# Fitting a minibinder to a bacterial four-helix bundle

A tryptophan lies among the helical residues of this site on the target, a bacterial four-helix bundle protein. A 63-residue minibinder meets it with its second and third helices.

Target sequence: MAIMTHKSLKVWQNAIRFVVDIYRITQSFSDEEKYGITSQMCRAAVSIPSNIAEGYGRLYEKEIIRFLYIALGSASELETLLIVSSELKFIDELKFDELKDKNIEIIKMLSGLIRSIDNKNDSKDKEIL

Starting binder sequence: MLTEKEALEKLRKIAKELEKAGEDELAENFQEVADVIEEYGGYMKEVAKIAIKFFEKMLEKLQ

This is the structural model for those sequences.
Amino acid sequence: MAIMTHKSLKVWQNAIRFVVDIYRITQSFSDEEKYGITSQMCRAAVSIPSNIAEGYGRLYEKEIIRFLYIALGSASELETLLIVSSELKFIDELKFDELKDKNIEIIKMLSGLIRSIDNKNDSKDKEIL
Amino acid sequence: MLTEKEALEKLRKIAKELEKAGEDELAENFQEVADVIEEYGGYMKEVAKIAIKFFEKMLEKLQ
């Protein structure tokens, strides 16, 4: 329980900081851009910590993992939106690389959290090998 | 549903009670959630809503 709480808090905190980063960068987009890709980027960013929170405290570990996979899907969507924003020159290359790296770190942390839960469920099989 | 102010007060109080009871790691976890709410909640209402929801889930585990 305490280890799951700690890992969930760490990835959640990073995801919250990332939401702030995405909101800040999209503030520089024009009004026309704000109603298109800005809305999609902010929604995808918010979805990451929202799904971590939704999964936290669920009784069944399969439900926890399902919400974490939804969070991963949102991070993948955000990666695509960052690429599009960079290709359209809404964000410069340096800022794009910074945000991309932060998004990759969140994906790694989510994947590690899922594996931690899966290993608990499948530990008997791993002991044989 | 808790407001930001209510959530912060409750988290900080629970963390102190846990620290007095010797539950240092759990106390630190509660302080960390409160820190996020306080740091980012004033920036954006969406961040505050997400943090409060996470706090409510943590409280459910204590009940």
């Amino acid at each position: 329980m305490a280890i799951m709480t700690h890992k969930s808090l760490k990835v959640w905190q990073n995801a919250i900081r990332f939401v702030v980063d995405i909101y800040r960068i999209t503030q520089s987009f024009s009004d026309e851009e704000k109603y298109g890709i800005t809305s999609q980027m902010c929604r995808a960013a918010v979805s990451i910590p929202s799904n971590i929170a939704e999964g936290y405290g669920r009784l069944y570990e399969k439900e926890i993992i399902r919400f974490l996979y939804i969070a991963l899907g949102s991070a993948s969507e955000l990666e695509t939106l960052l690429i599009v924003s960079s290709e359209l020159k809404f964000i410069d290359e340096l800022k794009f690389d910074e945000l991309k790296d932060k998004n990759i770190e969140i994906i790694k942390m989510l994947s590690g959290l899922i594996r931690s839960i899966d290993n608990k469920n499948d530990s008997k099989d791993k002991e044989i090998l | 549903m808790l407001t930001e102010k209510e959530a912060l007060e409750k988290l900080r109080k629970i963390a102190k009670e846990l620290e007095k009871a010797g539950e240092d790691e759990l106390a630190e976890n509660f302080q960390e959630v409160a820190d996020v709410i306080e740091e980012y909640g004033g920036y954006m209402k969406e961040v505050a809503k997400i943090a409060i929801k996470f706090f409510e889930k943590m409280l459910e585990k204590l009940q």

All structures are predicted, and every change in binding is a computer model's assessment of them, not a measurement. Substitutions are always in the binder, and each trial is made from and compared with the current lead, initially the starting design.

## The third helix and its neighbors

What does Glu25Gln/Met44Gln do? It is predicted to diminish binding. Beforehand, binder Met44 rests against target Tyr23, while Glu25 only grazes target Ala2. The variant cannot be placed reliably. A polar amide may suit the tyrosine ring less well than methionine, but the two substitutions are not separated.

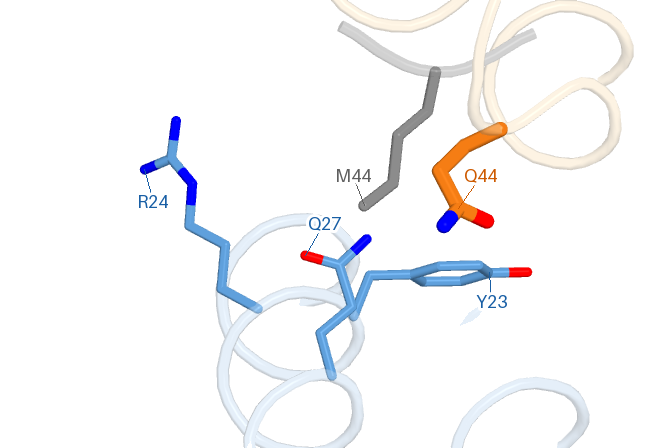
Met44Gln, with the old side chain gray, the new one orange, and target Tyr23, Arg24 and Gln27 blue. These views use one predicted model apiece and draw its polar contacts as dashes; the text counts only contacts that most of the models share.

How does Phe54Tyr/Lys61Thr fare? The variant is predicted to bind worse. In the current lead, Phe54 nestles among target Leu9, Trp12, Ala53 and Tyr56, and Lys61 meets target Met1, Tyr56 and Gly57. Burying an added hydroxyl at position 54 could be costly, though the new arrangement is uncertain.

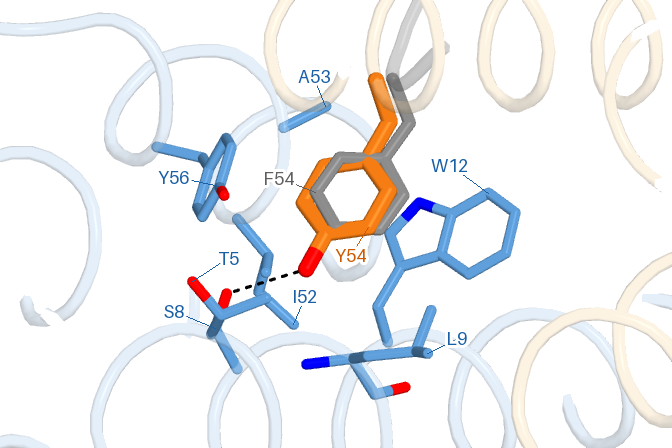
Phe54Tyr among target Leu9, Trp12, Ala53 and Tyr56.

What follows from Glu25Pro/Lys61Tyr? The pair is expected to hurt. Proline restricts the backbone where the binder scarcely reaches the target, and tyrosine puts a bulky ring where lysine met the target's Tyr56 loop. Without a dependable structure, either could be responsible.

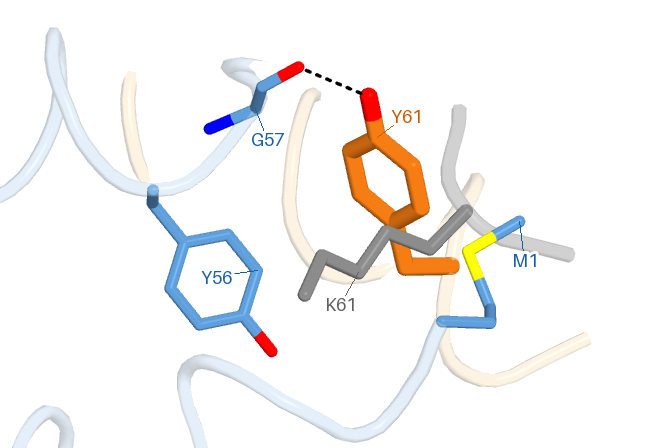
Lys61Tyr beside target Met1, Tyr56 and Gly57.

How does Tyr43Ala/Val47Arg compare? It is expected to be a far weaker binder. Alanine cannot make Tyr43's hydrogen bond to target Arg24, and arginine brings a long, charged chain where Val47 touched target Ile16. Both are plausible costs, although no clear binding mode emerges.

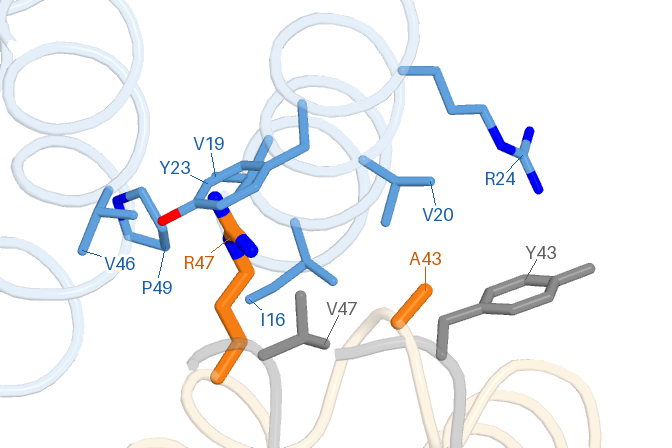
Tyr43Ala/Val47Arg laid onto the earlier design's pose, near target Ile16, Val19, Tyr23 and Arg24.

What is the effect of Tyr40Trp/Phe54Ser? It is predicted to diminish binding. Binder Tyr40 originally lies along target Ile16, Arg17 and Val20. Tryptophan may crowd that spot, and small, polar serine probably leaves Phe54's hydrophobic niche unfilled, but the variant's placement is unresolved.

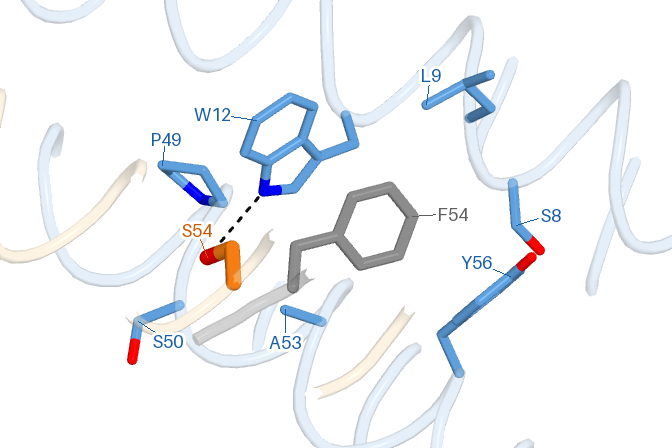
Phe54Ser with target Leu9, Trp12, Ala53 and Tyr56.

What about Leu26Met alone? It is inferior by the score. Leu26, in the binder's second helix, has no consistent target contact, whereas methionine reaches target Leu9 and the binder shifts. Binder Asn29 meets target Gln13, Glu32 forms a salt bridge with target Arg17, and Val36 trades target Trp12 for Val20. Added contacts evidently do not guarantee a better prediction.

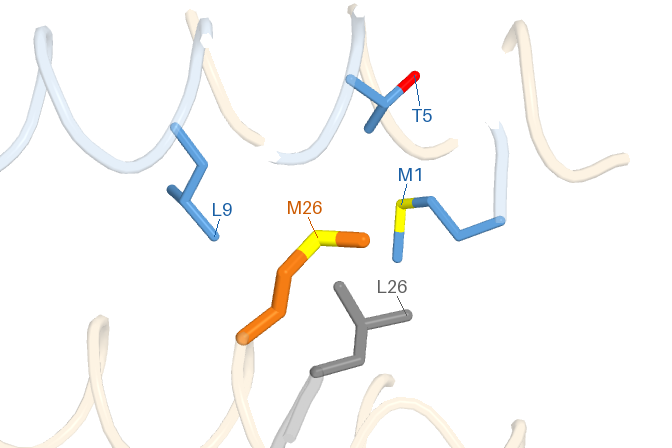
Leu26Met near target Met1, Thr5 and Leu9, with the old binder laid onto the new pose.

How does Ala51Leu turn out? It is expected to hurt. Binder Ala51 sits directly against target Trp12. The leucine variant has no trustworthy pose, but this single substitution suggests there is little spare room beside the indole ring.

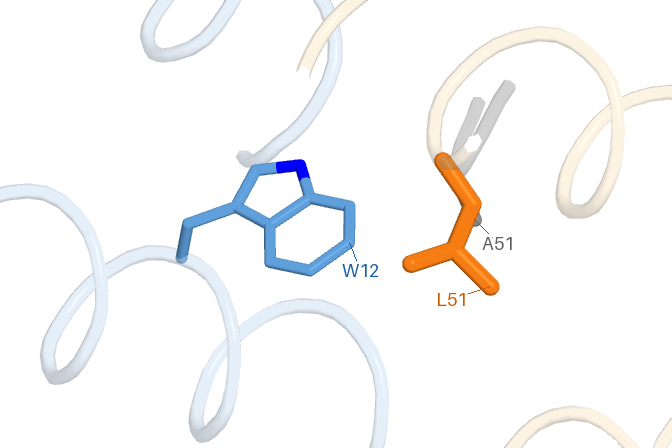
Ala51Leu next to target Trp12.

Where does Phe54Ile/Lys61Gln stand? It is predicted to bind worse. Isoleucine is hydrophobic, but its branched shape may not replace a flat ring beside target Trp12 and Tyr56. The pose is uncertain, and glutamine could also contribute.

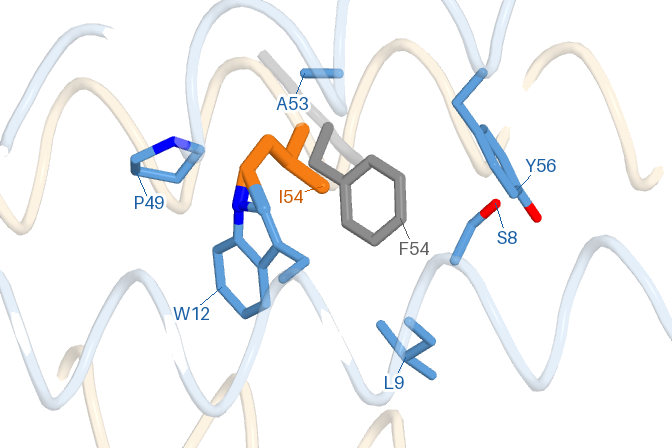
Phe54Ile amid target Leu9, Trp12, Ala53 and Tyr56.

And Phe54Val/Lys61Thr? This is expected to be a weaker binder, again without a settled pose. Valine may be too small to span target Leu9, Trp12, Ala53 and Tyr56, though threonine's share is unknown. The starting design remains the current lead.

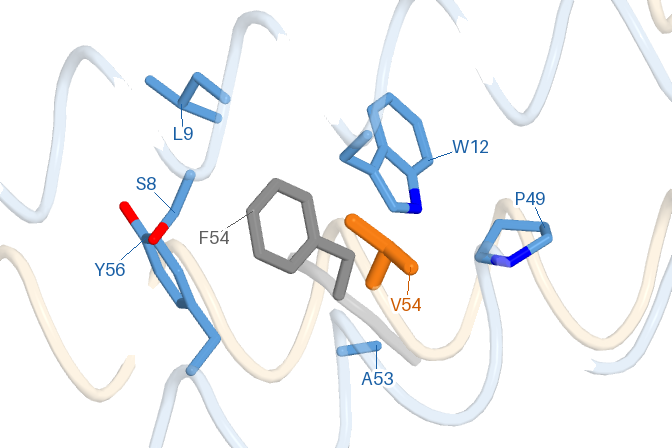
Phe54Val facing target Leu9, Trp12, Ala53 and Tyr56.

## The second helix and target Gln13

What does Asn29Val do? It is predicted to boost binding greatly, and the variant becomes the current lead. Asparagine lay against target Thr5 and Leu9; valine meets target Gln13 as the binder shifts. Binder Leu26 now touches target Leu9 and Trp12 and makes a backbone hydrogen bond to Gln13. Meanwhile, binder Val36 and Ile50 leave target Trp12, and Tyr40 leaves target Val20. The compact, nonpolar side chain probably lets the whole helix seat better.

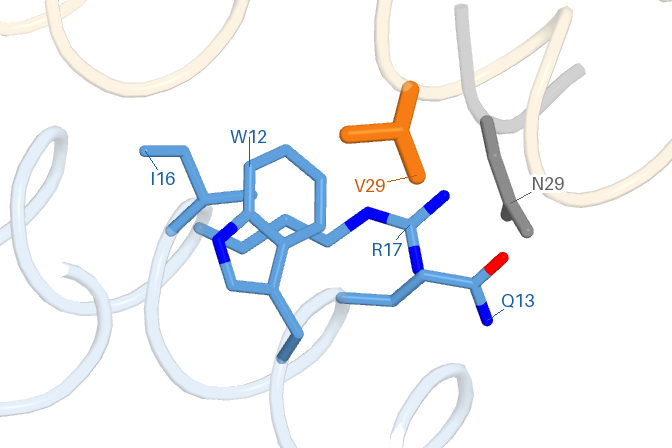
Asn29Val near target Trp12, Gln13, Ile16 and Arg17, with the old binder laid onto the new pose.

How does Leu26Met/Val36Ser fare? It is predicted to bind better, and both substitutions carry forward. Met26 keeps leucine's contacts with target Leu9, Trp12 and Gln13, without the hydrogen bond. Ser36 only brushes target Val20, which valine pressed against. Binder Val47 gains target Val19 and Tyr23, while Tyr43 loses a hydrogen bond to target Gln27's backbone. Leu26Met alone was unfavorable earlier, so either the new pose suits it or serine supplies the gain.

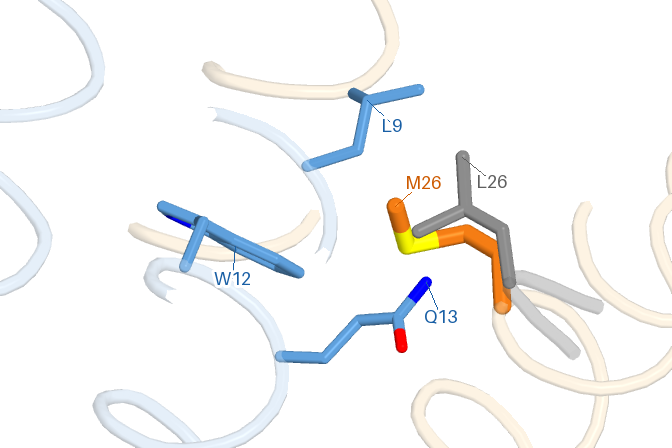
Leu26Met against target Leu9, Trp12 and Gln13.

## The surface around target Tyr23

What comes of Glu46Lys/Val47Leu? It is far inferior by the score. Lys46 leans on target Val46, which glutamate hardly reached, while Leu47 keeps target Ile16 and Val19 but loses Tyr23. Binder Ile50 and Lys57 lose target Ile16 and Glu54 respectively, although the second helix gains contacts. The larger leucine may unsettle the third helix, or the charge reversal may be unfavorable.

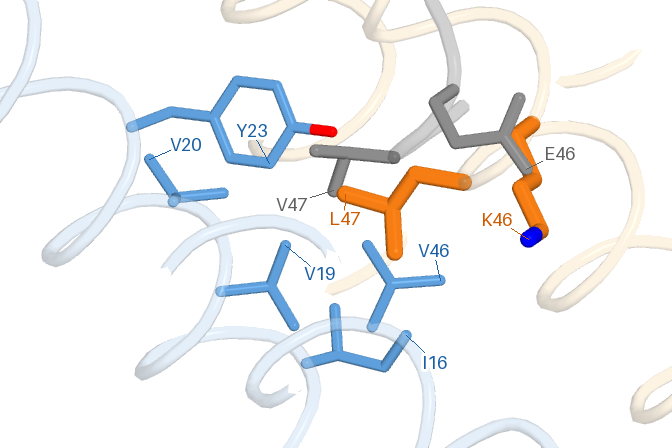
Glu46Lys/Val47Leu with target Ile16, Val19, Tyr23 and Val46.

How does Met26Leu/Tyr43Lys compare? It is expected to be a weaker binder. Leu26 recovers its backbone hydrogen bond to target Gln13. Lys43 still touches target Gln27, but gives up tyrosine's contact with target Tyr23 and hydrogen bond to Thr26, and approaches the like charge of target Lys34. Repulsion is plausible, though the reversal at position 26 may also count.

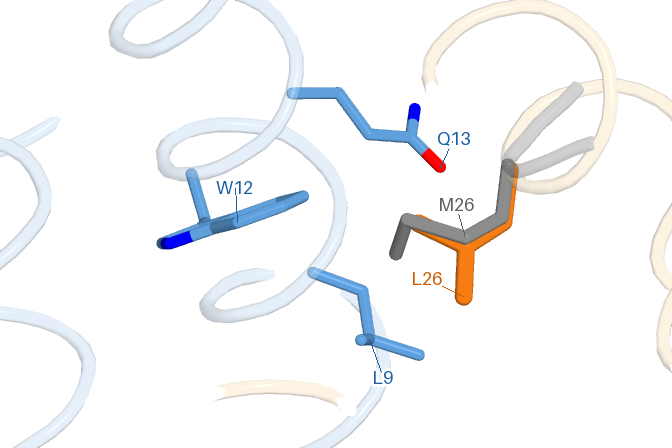
Met26Leu beside target Leu9, Trp12 and Gln13.

## The target's Tyr56 loop and its surroundings

What happens with Lys61Thr alone? Predicted binding is about the same, and the current lead stays. Threonine keeps contact with target Tyr56 but loses lysine's hydrogen bond to its backbone. Binder Lys57 moves from target Glu54 to Tyr56, so the lost bond may be either minor or compensated.

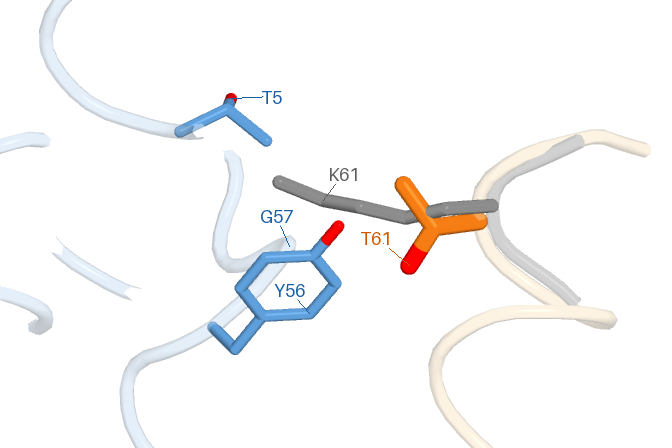
Lys61Thr near target Thr5, Tyr56 and Gly57.

What is the effect of Glu32Leu/Lys61Leu? The pair is expected to help and joins the current lead. Leu32 exchanges a salt bridge with target Arg17 for packing against Arg17 and Val20; arginine's carbon chain offers a nonpolar surface too. Leu61 stays against target Tyr56 without lysine's hydrogen bond, while binder Lys57 now bonds to the backbone of target Ala53, Glu54 and Tyr56. These gains apparently outweigh some lost third-helix packing, but neither substitution can take sole credit.

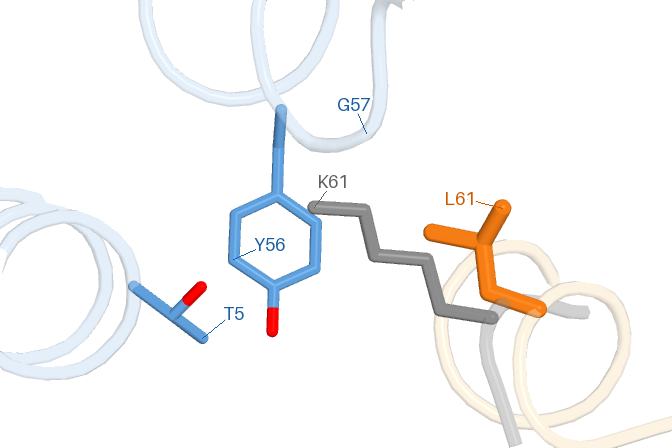
Lys61Leu alongside target Thr5, Tyr56 and Gly57.

How does Phe54Leu turn out? It is predicted to diminish binding. Leucine touches the same target residues, Leu9, Trp12, Ala53 and Tyr56, and binder Val29 and Ile50 gain contact with Trp12. Farther away, binder Glu39 loses its salt bridge to target Arg24, and Tyr43 loses target Thr26 and Gln27. Phenylalanine's ring may therefore help set how the whole binder sits.

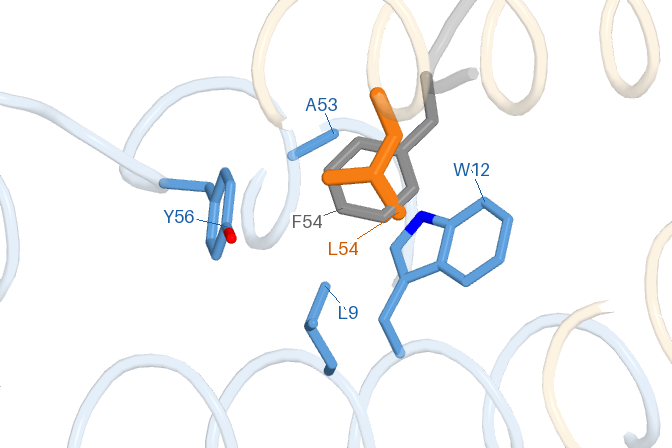
Phe54Leu among target Leu9, Trp12, Ala53 and Tyr56.

Where does Tyr43Lys/Lys57Phe stand? It is predicted to bind much worse. Lys43 touches target Tyr23 and bonds to Gln27, but loses the Thr26 bond and sits near target Lys34. Phe57 rests on target Tyr56 and Gly57 and removes a like charge near Arg58, yet cannot donate lysine's hydrogen bonds to the target backbone. Losses at both positions may contribute.

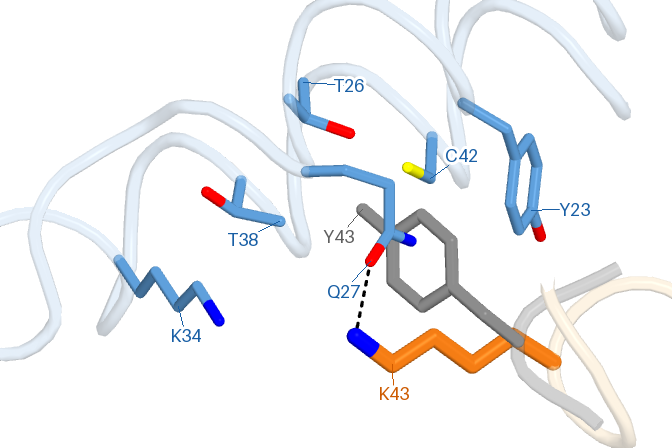
Tyr43Lys with target Tyr23, Thr26, Gln27 and Lys34.

## The whole interface

The best design carries Leu26Met/Asn29Val/Glu32Leu/Val36Ser/Lys61Leu. It is predicted to bind far better than the start, and its interface is modelled with confidence.

Final binder sequence: MLTEKEALEKLRKIAKELEKAGEDEMAEVFQLVADSIEEYGGYMKEVAKIAIKFFEKMLELLQ

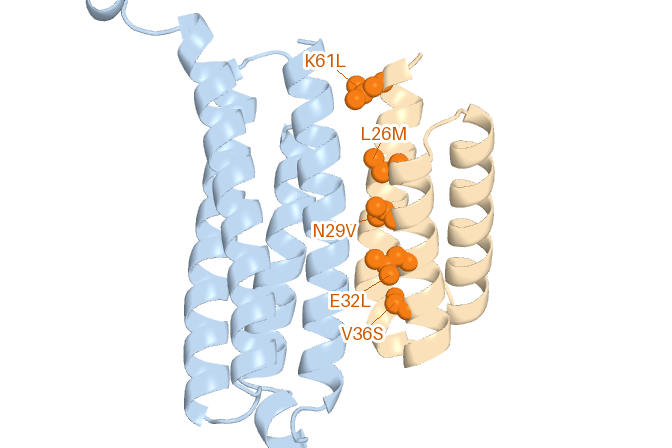
The final complex, with the target pale blue, the binder pale orange, and side chains that differ from the start as orange spheres.

The predictions favor a closely fitted nonpolar surface around target Trp12: phenylalanine at binder position 54, small alanine at 51 and, in the final pose, methionine at 26. Valine at 29, against target Gln13 and Ile16, gives the clearest gain from a single substitution. Leucines at 32 and 61 are favored as a pair, as is Ser36 with Met26.

Around target Tyr23, the favored binder keeps Met44, Val47 and Tyr43, which also bonds to target Thr26. Binder Lys57 supplies hydrogen bonds to the backbone in and beside the Tyr56 loop, and binder Glu25, Glu28 and Glu39 pair with target Lys10, Arg17 and Arg24 respectively.

The predictions disfavor replacing binder Phe54 or enlarging Ala51. Less certainly, because the substitutions come in pairs, they also argue against positive charge at 43, 46 or 47, extra bulk at 47, a polar residue at 44 and the loss of a hydrogen bond donor at 57.